# Shaping a nanobody against carbon monoxide dehydrogenase

The surface this nanobody covers, on a carbon monoxide dehydrogenase sequence from Chloroflexota, is a helical face with a loop beside it. Hydrophobic residues fill the middle, and arginines and lysines line the edges. All structures and outcomes here are computed, so better and worse refer to predicted interfaces, never to measured affinity.

Target sequence: MTIRNPSVIWFRYLGGHGYGDITRNATGMKINGSYKLPADPETVWAILLDPDALAKSIPGAQSFTPAGDDAYEVDLSVGVAAIRGNYSGRVEVTDQQPTSSFRLLVEGKGAKGAVNGSALFTLSQGKPGETVVDVEGGGEVAGLFSRVGQRLLGGVAKLLMKQFFGGMKKQVQARVEAAAG

Starting nanobody: EVQLVESGGGLVEAGGSLRLSCVASGLTSSIKLMAWFRQVPGQEREFVSHIWWDSGKTYYADSVKGRFTISRDNAKNAMYLQMNELKPDDTAVYYCAAGLDNTDTDDIEILMEFWGQGTQVTVSS

Backbone model:
């Protein structure tokens, strides 16, 4: 399986509209997942978009610095063998529909290569006191990432998402407990 | 800096047995898990079995359950794969791999940082 992208990083949003046709770019990398957080959608929304909670939940985050409205520059140190290394990048939140959905645009680079992509986060009511967050998206990879293969990159993405939502769950629990007491 | 050397491959008739060995050297105290993978030329590498180094808990691909047994010898820094009831479909290059990360994941291949050179297993009918 081959992920093809130019070896030099160039990051573009299609048409500046925020909707990405990242599958048209022959990337072959897709992500999806469904995660449960222990609070209502309004609370989960506030925490998912809270920069402090984001900074504490992103695996390997070394810095998380505002770079405009709903945009952040991020430095990461990733310990997963397949993509071990230091990365710098940018994260932007677009297309917000409060308590319901938003789109995350990501780009990043490191010694092994570059990535860009987007993901739609959709919140819905689960059991009472529970929110289901569905994530669907994909991206392009370049450089040495193409040697890792699409299956392994998918496994890494799933692991990193699981770790992120594990961190978010802790942030949600802490916020709910503080409000109750 | 972990080095892995496989041995024990060879030619065997269907229904026969082979025992593969993998000896680790270098900074072996940091190893958290070891695994066997196999690959037929032109195909993707396939998970065979893994073992968590501290607990000894083992896992197997469905295609080998009941026929293959993974084990370890901590004193020799060695992992073994006992392969019984071999089938022609088991013909492949078998690779030893080791990882330093004990993160829970469905795809342990992403945890594998060190790989051996492989040993050929050929099962004739």
């Amino acid at each position: 399986m081959t992920i093809r992208n130019p070896s030099v990083i160039w990051f573009r949003y299609l048409g500046g509209h925020g909707y990405g046709d990242i599958t048209r770019n022959a990337t072959g990398m897709k992500i999806n997942g469904s995660y449960k957080l222990p609070a209502d959608p309004e609370t989960v929304w506030a925490i998912l978009l809270d920069p402090d909670a984001l900074a504490k939940s992103i695996p390997g985050a070394q810095s998380f610095t505002p770079a405009g409205d709903d945009a952040y520059e991020v430095d990461l140190s990733v310990g997963v063998a397949a993509i071990r290394g230091n990365y710098s990048g940018r994260v932007e939140v677009t297309d917000q529909q409060p308590t319901s959905s938003f789109r995350l645009l990501v780009e990043g680079k490191g010694a092994k290569g570059a990535v860009n992509g987007s993901a739609l986060f959709t919140l819905s009511q689960g059991k009472p006191g529970e929110t289901v967050v569905d994530v669907e998206g994909g991206g392009e990879v370049a450089g040495l990432f193409s040697r890792v293969g699409q299956r392994l990159l998918g496994g890494v993405a799933k692991l990193l998402m699981k770790q992120f939502f594990g961190g978010m769950k802790k942030q949600v629990q802490a916020r709910v407990e503080a409000a109750a007491g | 800096e972990v080095q892995l050397v496989e041995s024990g491959g060879g030619l065997v008739e269907a229904g026969g047995s082979l025992r593969l060995s993998c000896v680790a050297s270098g900074l072996t105290s940091s190893i958290k898990l070891m695994a066997w993978f196999r690959q037929v030329p032109g195909q993707e590498r396939e998970f065979v079995s893994h073992i968590w180094w501290d607990s000894g808990k083992t896992y197997y691909a469905d295609s080998v359950k009941g026929r293959f047994t993974i084990s370890r010898d901590n004193a020799k820094n060695a992992m073994y794969l006992q392969m019984n009831e071999l089938k022609p479909d088991d013909t492949a290059v078998y690779y030893c791999a080791a990882g330093l990360d004990n993160t829970d994941t469905d795809d342990i291949e992403i945890l594998m940082e060190f790989w051996g050179q492989g040993t050929q297993v050929t099962v004739s009918s």

Residues are numbered sequentially along each chain, without an antibody numbering scheme. The binder works mostly through CDR3, where every mutation below falls. Its Ile110 lies against the target's Val80, Leu152, Gly155, Val156 and Leu159, and its Thr103 also touches Leu159. Around them, binder acids form salt bridges: Asp107, Glu109 and framework Glu44 with Arg151, Asp104 with Lys162, and Glu113 with Arg84. Each step mutates the best design so far and is judged against it.

## 1. L100R + D107E

The predicted effect is positive, and both mutations are carried forward. Binder Glu107 keeps the salt bridge to target Arg151, and its longer chain now also rests against Arg151, Leu152 and Gly155. Binder Leu100 had no stable contact, and Arg100 puts a positive charge near target Arg84, which is hardly an obvious help. The added packing is the likelier explanation, but the mutations are not tested apart.

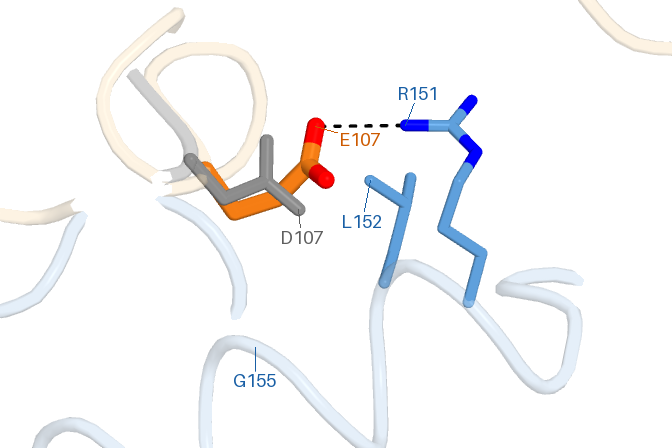
D107E beside Arg151, Leu152 and Gly155, with the old side chain gray, the new one orange and the target's residues blue. The close-ups each come from a single predicted structure, whose polar contacts are dashed; only those that persist from model to model count as bonds in the text.

## 2. E109Q + E113W

This pair has a strongly negative predicted effect. Binder Glu109 paired with target Arg151 and leaned on Leu152, while binder Glu113 paired with Arg84. Both charges go, tryptophan adds bulk, and the model can no longer place the nanobody reliably. Lost charge pairing is a plausible cause, though we cannot apportion the blame.

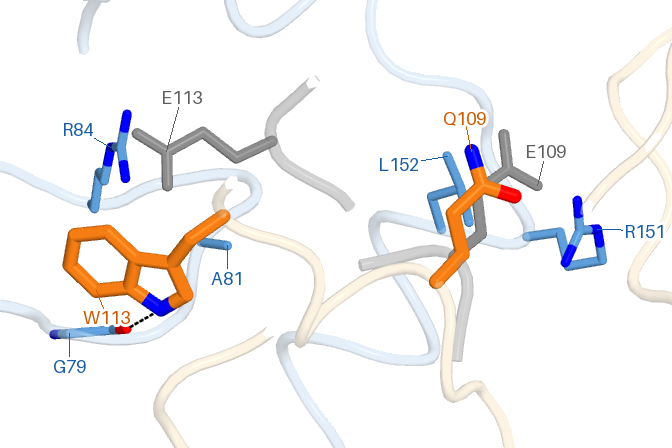
E109Q and E113W with target Gly79, Ala81, Arg84, Arg151 and Leu152.

## 3. E107F

The predicted effect is strongly negative, with no dependable binding mode. Binder Glu107 combined a salt bridge to target Arg151 with a close fit over Leu152 and Gly155. Phenylalanine cannot supply the charge, and its rigid ring may be too large to lie so near the helix.

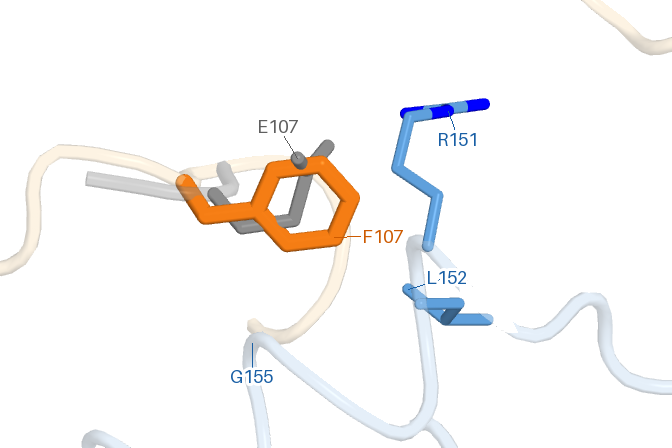
E107F next to target Arg151, Leu152 and Gly155.

## 4. D101K

Reversing this charge is strongly negative in the prediction. Binder Asp101 only grazes target Gly79 and Val80, so its contacts do not explain why the complex becomes uncertain. It might support the shape of CDR3, or a lysine might be unwelcome near this basic surface.

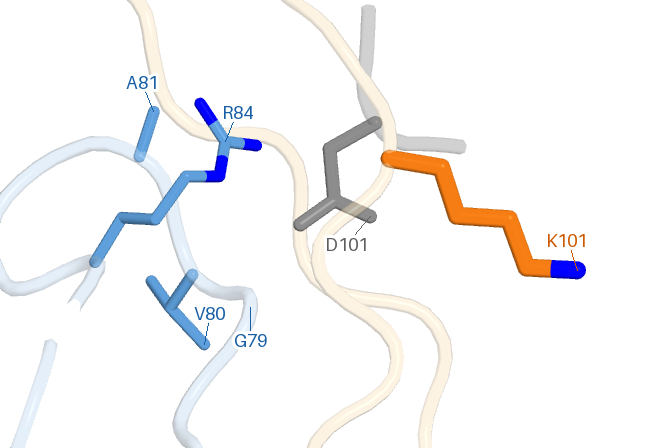
D101K, overlaid on the earlier design's pose, with target Gly79, Val80, Ala81 and Arg84.

## 5. E109I

Here the predicted effect is strongly negative, and no convincing complex emerges. Isoleucine could in principle take over binder Glu109's contact with target Leu152, but not its salt bridge to Arg151. Hydrophobic contact alone appears insufficient here.

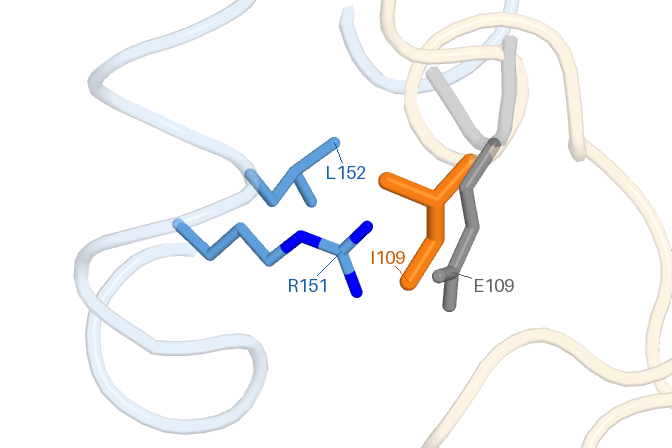
E109I alongside target Arg151 and Leu152.

## 6. I110P

Proline has a negative predicted effect, although the nanobody still docks. Binder Ile110 touched target Val80, Leu152, Val156 and Leu159, with a main-chain hydrogen bond to Ala82. Pro110 bonds to the backbone of Ala81 and Ala82 and touches Leu152, Gly155 and Val156, but gives up Val80 and Leu159.

The rest of the loop adjusts. Binder Thr103 gains a hydrogen bond to Gln163, Asp104 a backbone-mediated one to Lys162, and Thr105 a contact with Leu159. Meanwhile, binder Asp106 loses its salt bridge to Lys158, and Glu107 loses both packing and charge pairing with Arg151. The new contacts apparently fail to repay these losses.

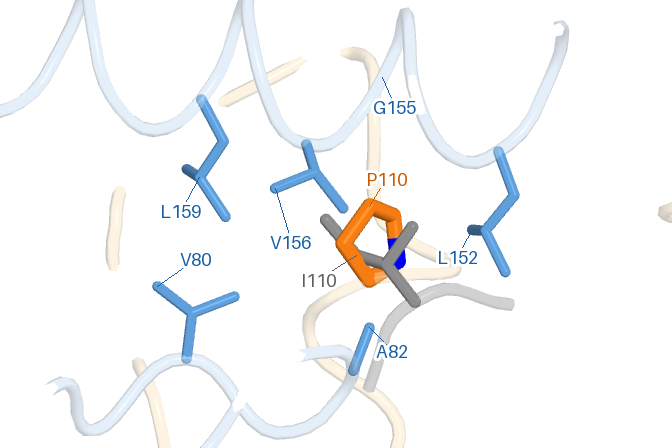
I110P among target Val80, Ala82, Leu152, Gly155, Val156 and Leu159.

## 7. D104Y + I110V

Together these give a strongly negative predicted effect and leave the binder's position unresolved. Tyrosine removes binder Asp104's salt bridge to target Lys162, while valine shortens the side chain at 110, in the hydrophobic center. Poorer filling of that patch could matter, but neither mutation is isolated.

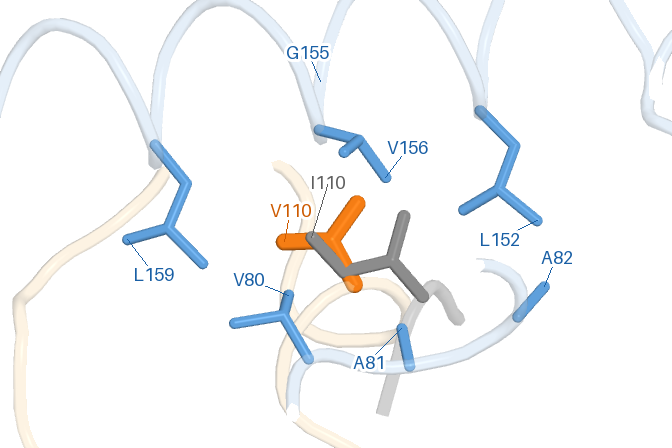
I110V with target Val80, Ala81, Ala82, Leu152, Gly155, Val156 and Leu159.

## 8. E109D

The prediction for this substitution is strongly negative, with no reliable placement. Aspartate keeps the charge of binder Glu109 but is one methylene shorter. Taken with the isoleucine result, this suggests the position needs both charge and reach to meet target Arg151 while lying against Leu152.

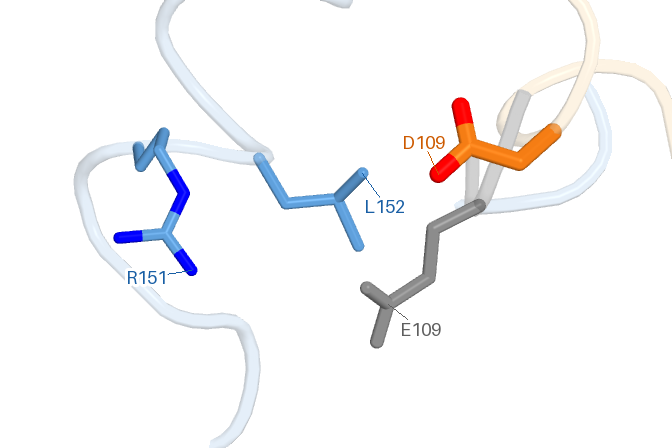
E109D near target Arg151 and Leu152.

## 9. D101G + T103I

A strongly negative predicted effect follows, and the model finds no trustworthy arrangement. Binder Thr103 rested on target Leu159, a contact that isoleucine should suit chemically. Glycine removes Asp101's light touch on Gly79 and Val80 and may loosen the loop. Step 4 casts suspicion on position 101 without clearing T103I.

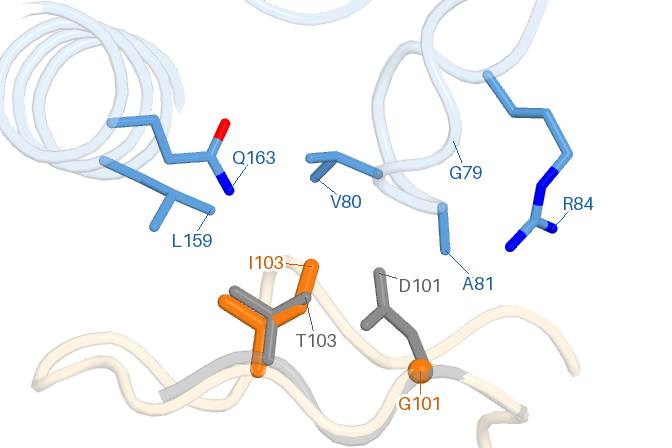
D101G and T103I, overlaid on the earlier design's pose, with target Gly79, Val80, Ala81, Arg84, Leu159 and Gln163.

## 10. D101L + I110L

The combined predicted effect is strongly negative, again without a credible complex. Leucine at binder position 110 keeps isoleucine's size but branches differently, which could spoil the fit among target Val80, Leu152, Val156 and Leu159. The peripheral Asp101 is also replaced, so this does not show that Leu110 alone would fare badly.

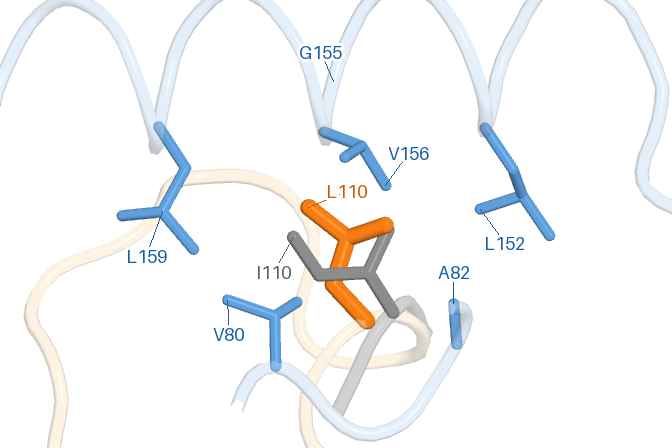
I110L amid target Val80, Ala82, Leu152, Gly155, Val156 and Leu159.

## 11. E113D

Shortening this acid has a positive predicted effect, and Asp113 joins the best design so far. The salt bridge to target Arg84 survives, and binder Ile110 gains packing against Ala82. The shorter link may let CDR3 settle closer to the target loop.

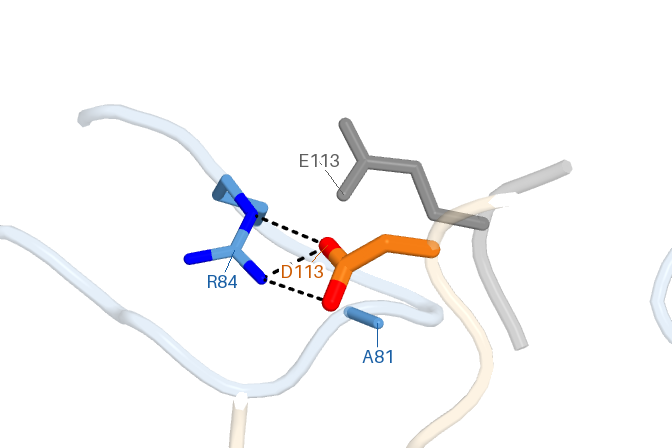
E113D beside target Ala81 and Arg84.

## 12. G99A

The predicted effect is positive, so Ala99 is kept. Neither glycine nor alanine at this binder position makes a lasting target contact, so the contacts offer no explanation. Alanine restricts the backbone and may steady the base of CDR3.

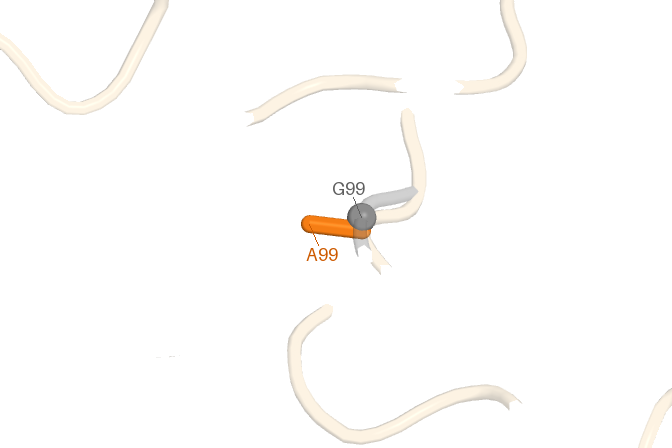
G99A, with no target residue close enough to draw.

## 13. E107Q

Swapping the acid for its amide comes out negative in the prediction. Binder Gln107 still touches target Leu152 and forms hydrogen bonds to the backbone of Arg151 and Gly155, but the salt bridge is gone. Since the two side chains are nearly the same size, the charge itself seems valuable.

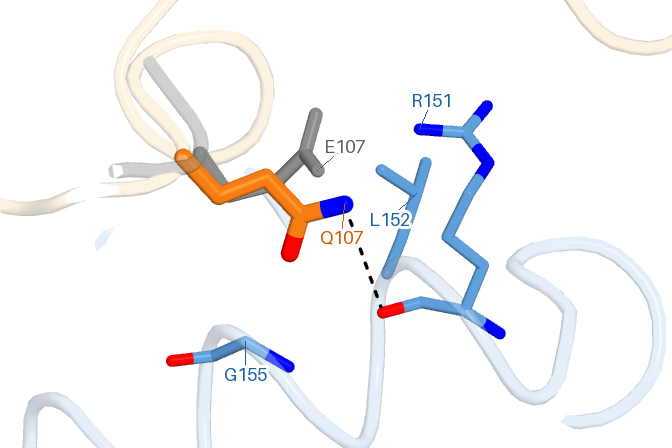
E107Q against target Arg151, Leu152 and Gly155.

## 14. D104K + D113E

The predicted effect is about neutral, and neither mutation is kept. By now binder Asp104 only brushes target Leu159 and Lys162, as does Lys104, which may be why the charge reversal is tolerated. Binder Glu113 retains the salt bridge to Arg84 and also lies against that side chain.

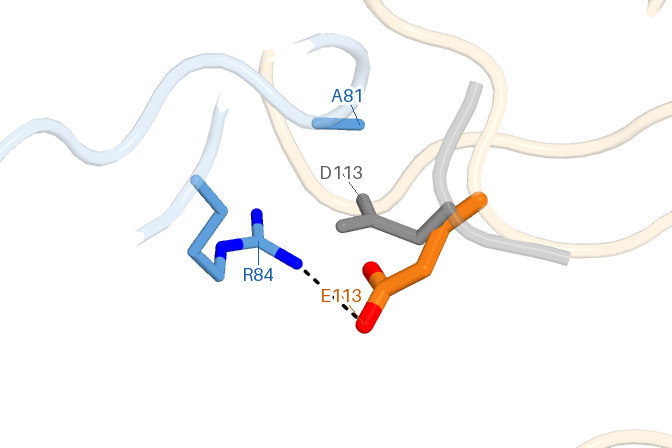
D113E with target Ala81 and Arg84.

## 15. D113E

On its own, this reversion makes essentially no predicted difference, so Asp113 stays. Either acid pairs with target Arg84. The advantage of aspartate in step 11 thus does not reappear with Ala99 present. The comparison with step 14 also suggests that D104K costs little.

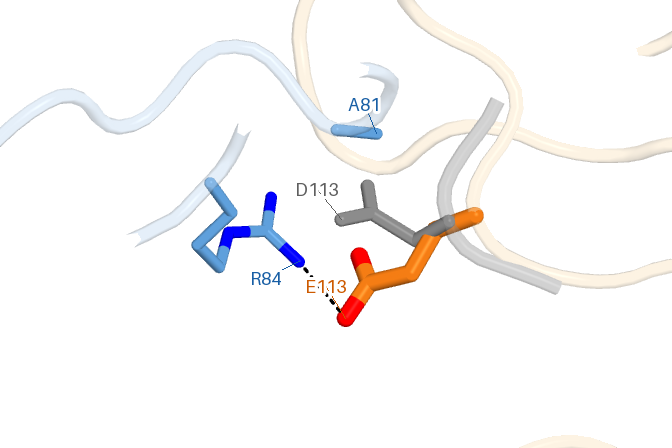
D113E alone, next to target Ala81 and Arg84.

## 16. T103P

The predicted effect is roughly neutral, and Thr103 is retained. Proline at this binder position rests on target Leu159 as threonine does, suggesting that a compact side chain suffices and the hydroxyl is dispensable.

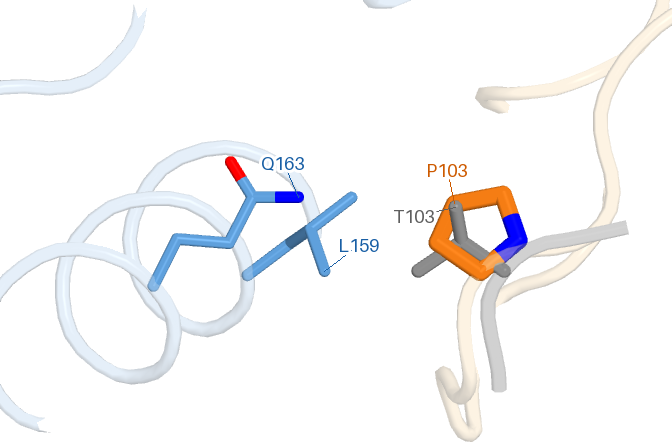
T103P near target Leu159 and Gln163.

## What this target wants from a binder

The best design overall comes from step 12 and carries G99A + L100R + D107E + E113D. It is predicted to be far better than the start, though confidence in its interface is only moderate.

Final nanobody: EVQLVESGGGLVEAGGSLRLSCVASGLTSSIKLMAWFRQVPGQEREFVSHIWWDSGKTYYADSVKGRFTISRDNAKNAMYLQMNELKPDDTAVYYCAAARDNTDTDEIEILMDFWGQGTQVTVSS

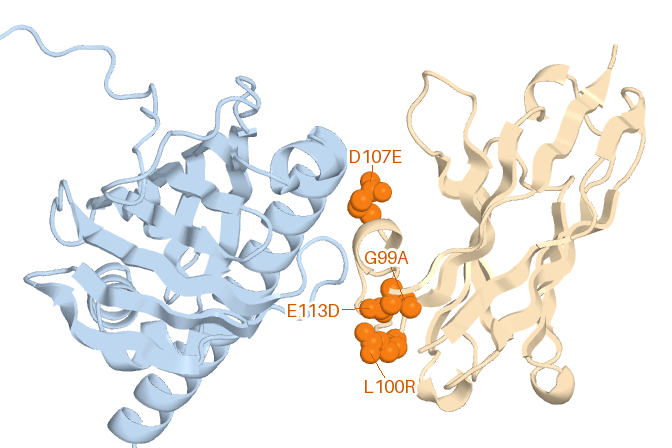
The whole final complex, with the target pale blue, the binder pale orange and the side chains that differ from the start as orange spheres.

The predictions favor a hydrophobic center ringed by acids. Binder Ile110 covers target Val80, Ala82, Leu152, Val156 and Leu159, and its main chain bonds to that of Ala81 and Ala82. Target Arg151 gathers binder Glu44, Glu107 and Glu109, along with a backbone-mediated hydrogen bond from Arg45. Glutamate is favored at 107 and 109, where it offers both charge and packing against Leu152.

At the edges, binder Asp106 pairs with Lys158, and either acid at 113 serves Arg84. Position 103 accepts threonine or proline against Leu159, position 104 tolerates lysine in the final background, and alanine is preferred to glycine at 99. Arg100 remains, with no benefit of its own established.

The predictions argue against neutralizing 107 or 109, shortening 109, or putting proline at 110. They also counsel leaving Asp101 alone: it scarcely meets the target, yet every variant replacing it fares much worse.